Sequence changes in a minibinder against a carrier domain-containing protein

The target is a carrier domain-containing protein from Desulfovibrionaceae, or possibly one domain of it.

Target sequence: MEKIVNKILAEYAELGADFDNSTPFIELGGWDSLKHVRFILDLEKELKIRMTPEQLIACTSVENTISAIKL

Starting binder sequence: MSRVERVIEQAKEVKEKNEDDPELSAVIGALIRQLEAMENAGSSPEAKRAIKRYRRFAKNILELLEEIVEEVEQ

This is the structural model for those sequences.
Amino acid sequence: MEKIVNKILAEYAELGADFDNSTPFIELGGWDSLKHVRFILDLEKELKIRMTPEQLIACTSVENTISAIKL
Amino acid sequence: MSRVERVIEQAKEVKEKNEDDPELSAVIGALIRQLEAMENAGSSPEAKRAIKRYRRFAKNILELLEEIVEEVEQ
Repeated sequence: MEKIVNKILAEYAELGADFDNSTPFIELGGWDSLKHVRFILDLEKELKIRMTPEQLIACTSVENTISAIKL
Repeated sequence: MSRVERVIEQAKEVKEKNEDDPELSAVIGALIRQLEAMENAGSSPEAKRAIKRYRRFAKNILELLEEIVEEVEQ
């Protein structure tokens, strides 16, 4: 799970040396609303899921995204 | 009808009119879903906590949808 999320995340953001699973996505360099939505779309496609509204708003970091998917 | 609701309805129309561009249609759809989720977030504890961090993000999604709708109307 974590590898998949990080693989997709790396397509849209530069993950600096101080990045970890708790880093909020909005703190990543170059992150914006369009990249966030594209990240969600790619993740849904990779995992073959459709996120609920509750899951969509919880995807704020790698760890929070992994937790939201278990909902 | 609020500004958010009006923009969502207009964006849905633009999405329907652009079915032949699946990349654009998918992005518009995802923007609508994210905005609707953020607008309805007051209904759950996890959502309430998250929405405080994403209020600026939700505003940016709304503005992007408004720009997309405006381009179609031109």

All structures here are computed, and each substitution's effect is inferred from a prediction of the interface rather than measured.

1. The starting design is the first baseline for comparison. Binder M38, in helix 2, grazes target I57, while binder F57, in a loop, rests against target D32, S33 and H36. Is the M38F/F57T mutant worse at binding than the baseline? Prediction: Yes, far worse. No reliable binding position emerges. Losing the ring at 57 or crowding position 38 could be responsible, but this pair cannot separate the two.

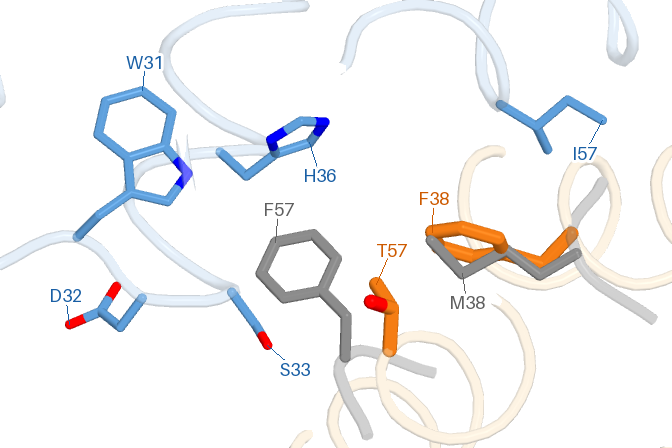
M38F and F57T overlaid on the baseline near target W31, D32, S33, H36 and I57, with old side chains gray, new ones orange and target residues blue. In every panel, a dashed line is a polar contact in that particular model; the text counts only contacts that most of the models share.

2. Binder A47, in helix 3, just reaches target I57. True or false: compared with the baseline, A47L changes binding very little. Prediction: False; binding is expected to deteriorate sharply. The binder cannot be placed with confidence, perhaps because leucine needs more room than this spot offers.

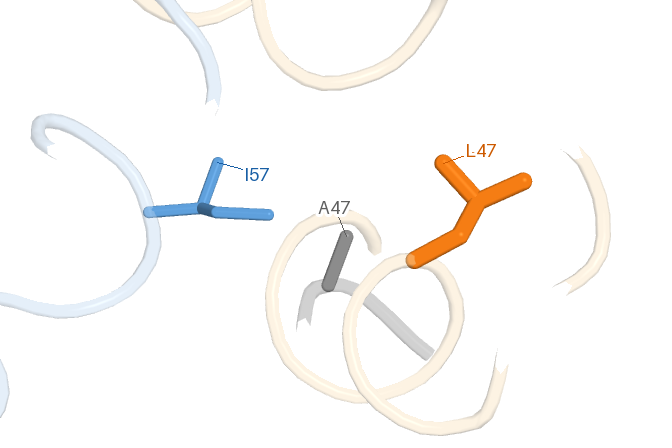
A47L overlaid on the baseline beside target I57.

3. Binder Q34, in helix 2, hydrogen-bonds to the backbone of target L56, while binder G42, in a loop, has no consistent partner. Does Q34N/G42M help or harm binding? Prediction: It harms modelled binding severely, leaving the complex ill defined. Asparagine may be too short to reach the backbone, or the loop may need glycine's flexibility.

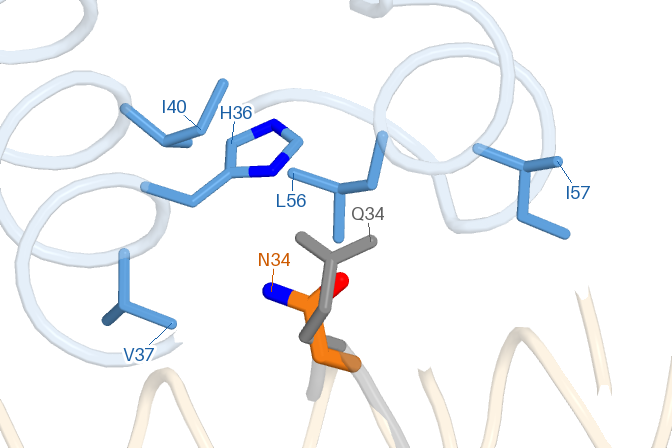
Q34N with target H36, V37, I40, L56 and I57.

4. Binder R33, in helix 2, forms a salt bridge with target E44 and lies against target R50 despite their like charges. Binder F57 covers target D32, S33 and H36. How would you characterise the impact of R33H/F57N on the bound state? Prediction: It is greatly destabilised. No dependable arrangement is found. Histidine is shorter than arginine and mostly neutral, and asparagine lacks a ring, so either substitution could remove a useful interaction.

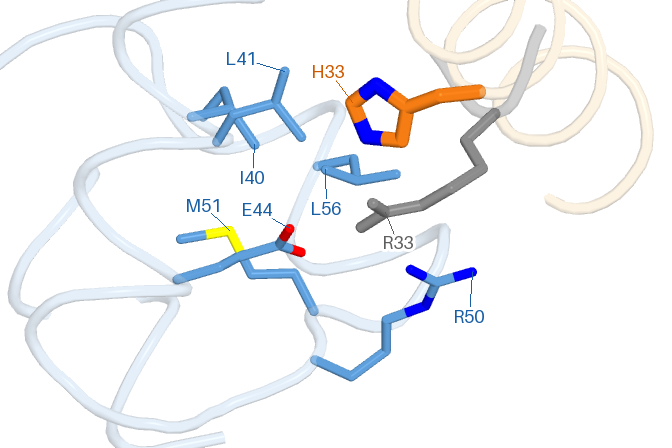
R33H overlaid on the baseline near target E44, R50 and L56.

5. Binder R53, in helix 3, brushes target I26. Does the R53I mutant bind less well than the baseline? Prediction: No, their computed binding is comparable, and the baseline stays. The isoleucine meets target T60, and binder A50 gains contact with target I57. This position apparently can do without its charge, though the added packing brings no clear benefit.

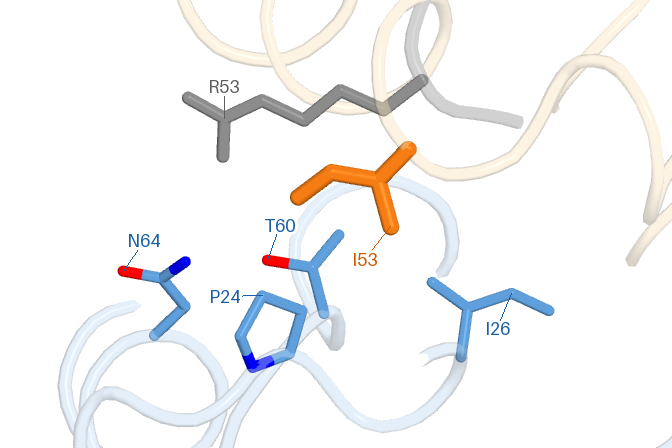
R53I with target P24, I26, T60 and N64.

6. In the binder's loops, A41 sits against target I57 and N60 lightly touches target S33. True or false: A41V/N60L makes little difference to binding. Prediction: False; modelled binding falls far below the baseline. The binder's placement becomes uncertain. Branched valine may crowd target I57, or leucine may be a poor replacement for a polar loop residue.

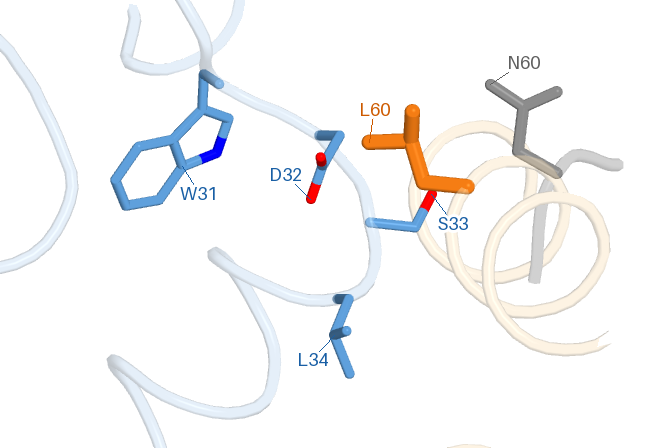
N60L overlaid on the baseline near target W31, D32, S33 and L34.

7. F57T alone replaces the binder ring lying on target D32, S33 and H36. Put plainly, does it help or harm? Prediction: It harms predicted binding. The binder adopts a different orientation, in which T57 only skims target E54 and I57. Small, polar threonine probably cannot supply the broad surface that holds this loop in place.

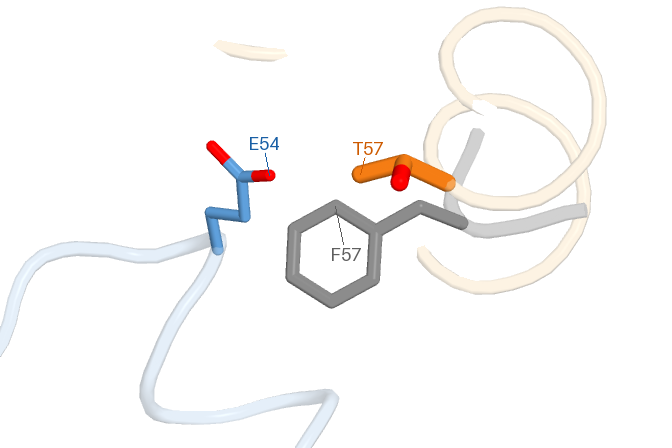
F57T near target E54, with the baseline binder overlaid on the mutant.

8. R33A trims the binder side chain that pairs with target E44 and leans on target R50. What does this do to the bound state? Prediction: It is strongly destabilised relative to the baseline. No convincing complex forms, suggesting that arginine's salt bridge and long reach outweigh any repulsion from target R50.

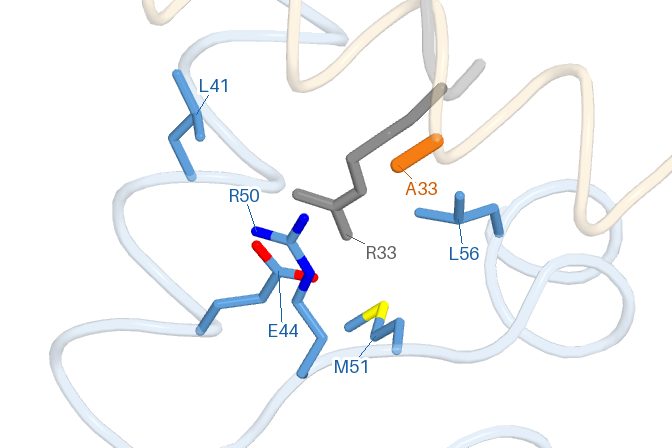
R33A overlaid on the baseline near target L41, E44 and R50.

9. F57W enlarges the binder ring that contacts target D32, S33 and H36. Is this mutant a poorer binder than the baseline? Prediction: Yes, it is expected to be much poorer. Its position on the target is unresolved. Since threonine also loses ground here, the site seems to suit phenylalanine's particular size and shape.

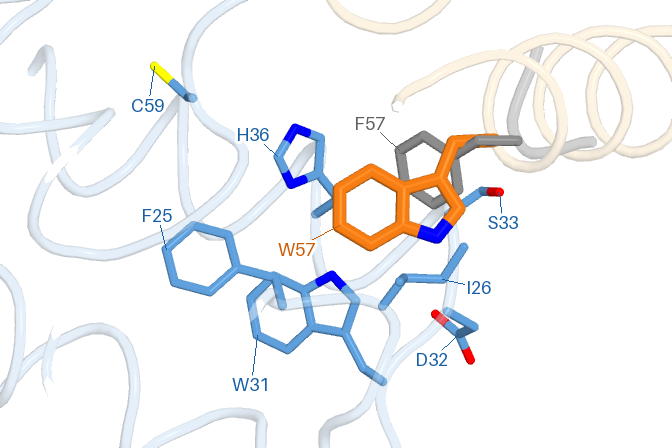
F57W with target I26, W31, D32, S33 and H36.

10. Binder A26, in helix 2, makes glancing contact with target L41. True or false: A26S leaves binding close to the baseline. Prediction: False; computed binding deteriorates greatly, with no trustworthy placement. Serine is more polar and less favorable in a helix, but so faint a contact does not explain so large a loss.

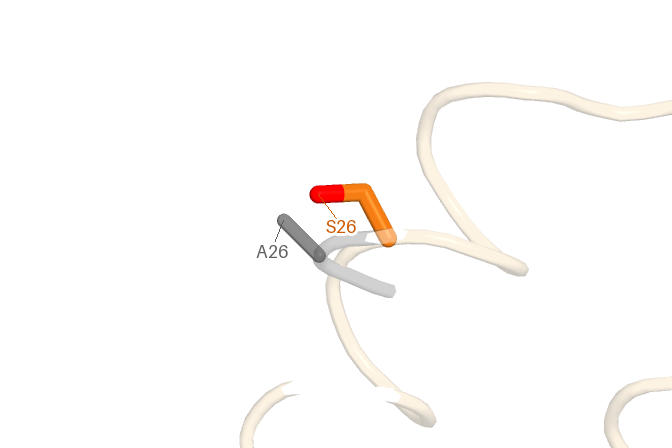
A26S, with no target residue near enough to be drawn.

11. Binder M38 and A47, in helices 2 and 3, both graze target I57. Does M38V/A47M help or harm binding? Prediction: It does great harm to modelled binding. The mutant has no well-defined docking position. Valine may weaken helix 2, or methionine may be too bulky at 47, as leucine appears to be.

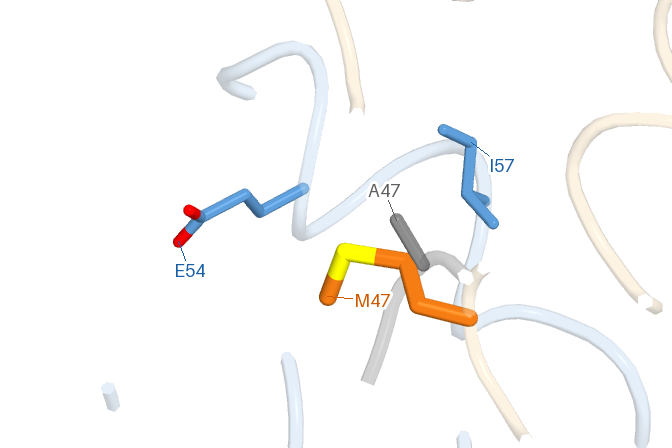
A47M with target E54 and I57.

12. In binder helix 2, V27 lightly touches target L34, V37, R38 and L41, while L31 presses on target V37. How does V27L/L31T affect the bound state? Prediction: It is stabilised, and this mutant becomes the baseline. Binder L27 settles against target L34, binder T31 only brushes target V37, and binder A26 now packs against target L41. Leucine's longer reach may suit this hydrophobic patch, and the smaller threonine may let the helix sit closer, but neither is tested alone.

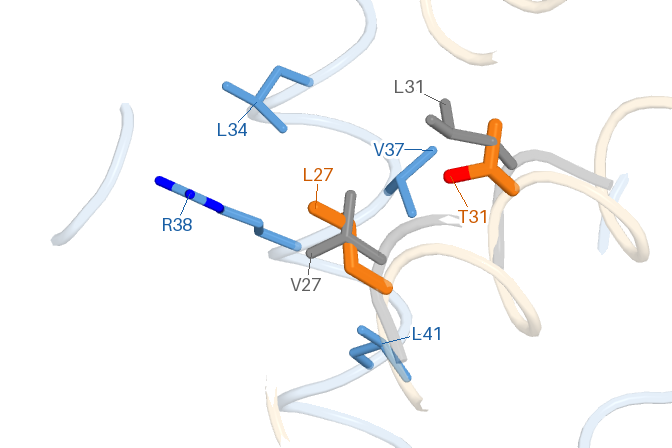
V27L and L31T with target L34, V37, R38 and L41.

13. Binder I61, in helix 4, rests on target S33. Does adding I61F make binding worse than in the new baseline? Prediction: No, predicted binding is far better, and I61F joins V27L and L31T in the baseline. The ring spans target S33, H36 and V37, while binder A37, M38 and A50 gain packing against target I57. A broad aromatic face probably covers the target helix more fully and seats the whole binder more snugly.

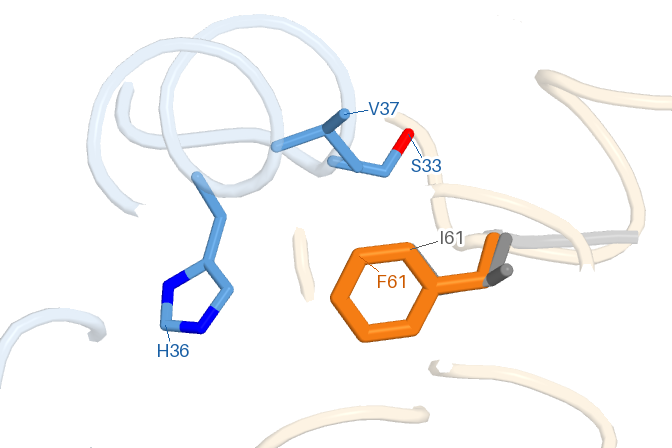
I61F with target S33, H36 and V37.

14. In binder helix 2, G29 has no lasting target contact, while Q34 lies against target L56 and hydrogen-bonds to its backbone. True or false: G29E/Q34F hardly alters binding. Prediction: False; computed binding drops far below the baseline. Binder E29 forms a salt bridge with target R50, and binder F34 contacts target H36, V37, I40 and L56. Binder R33 gains a hydrogen bond to the backbone of target M51 and contact with target L56, but binder A41 loses its packing on target I57. The gains apparently cannot offset that loss and the missing glutamine hydrogen bond.

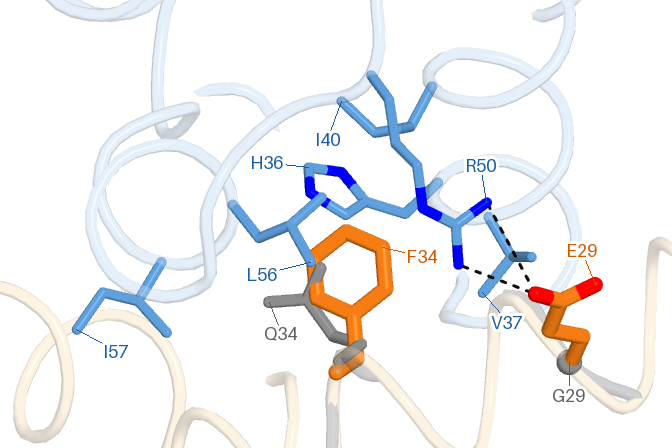
G29E and Q34F with target H36, V37, I40, R50 and L56.

15. Q34F alone replaces the binder glutamine bonded to the backbone of target L56. Does it help or harm? Prediction: It harms expected binding severely, even without G29E. The ring again meets target H36, V37, I40 and L56, and binder R33 makes the same gains, but binder A37, M38 and A41 lose their packing on target I57. Phenylalanine cannot make glutamine's hydrogen bond, and its bulk may lever the end of helix 2 away.

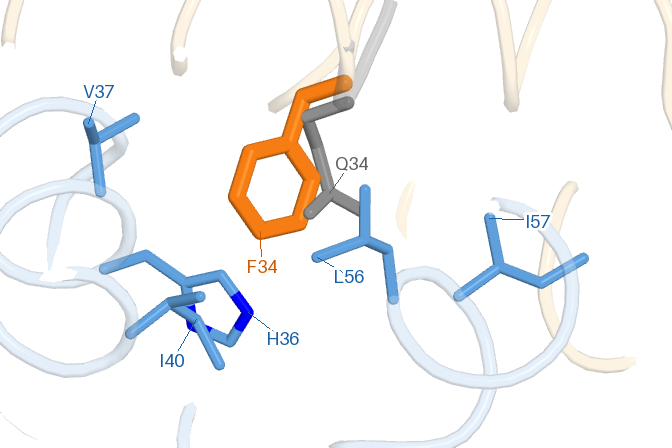
Q34F with target H36, V37, I40, L56 and I57.

16. Binder S43, in a loop, has no regular contact with the target. How would you describe the impact of S43R on the bound state? Prediction: It is greatly destabilised compared with the baseline. Arginine finds no steady partner either, while binder A37 and A50 lose packing on target I57, and binder R53 on target P24. The cause is probably indirect, perhaps a change in the loop that shifts the neighboring helices.

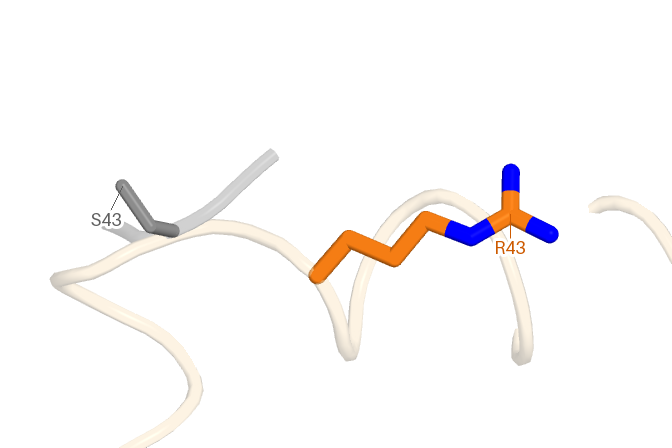
S43R, with the baseline binder overlaid on the mutant and no target residue near enough to be drawn.

The best design is mutant 13, which carries V27L, L31T and I61F and is predicted to bind far better than the starting design.

Final binder sequence: MSRVERVIEQAKEVKEKNEDDPELSALIGATIRQLEAMENAGSSPEAKRAIKRYRRFAKNFLELLEEIVEEVEQ

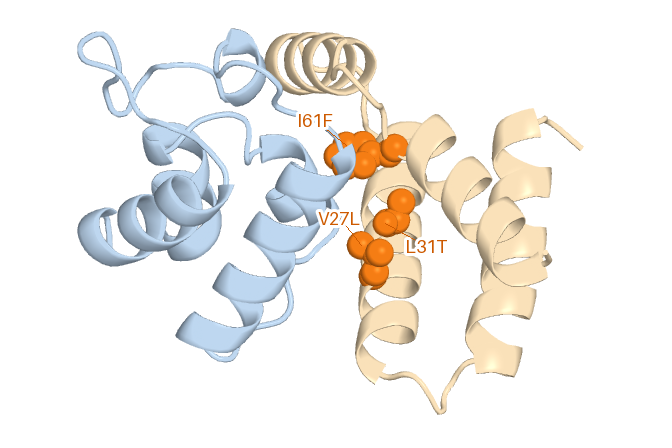
The final complex, with the target pale blue, the binder pale orange and the substituted side chains as orange spheres.

The predictions favor a binder that covers the target helix from S33 to L41 with well-fitted hydrophobic side chains: phenylalanine at binder positions 57 and 61, and leucine at 27 together with threonine at 31. They also favor two polar anchors on the binder, R33 for its salt bridge to target E44 and Q34 for its hydrogen bond to the backbone of target L56. Binder A37, M38, A41, A50 and Y54 surround target I57, and losing packing there repeatedly accompanies weaker predicted binding.

On the binder, the predictions argue against threonine or tryptophan at 57, alanine at 33, phenylalanine at 34 and added bulk at 47. They also favor keeping A26 and S43, since even residues with little or no target contact can matter greatly.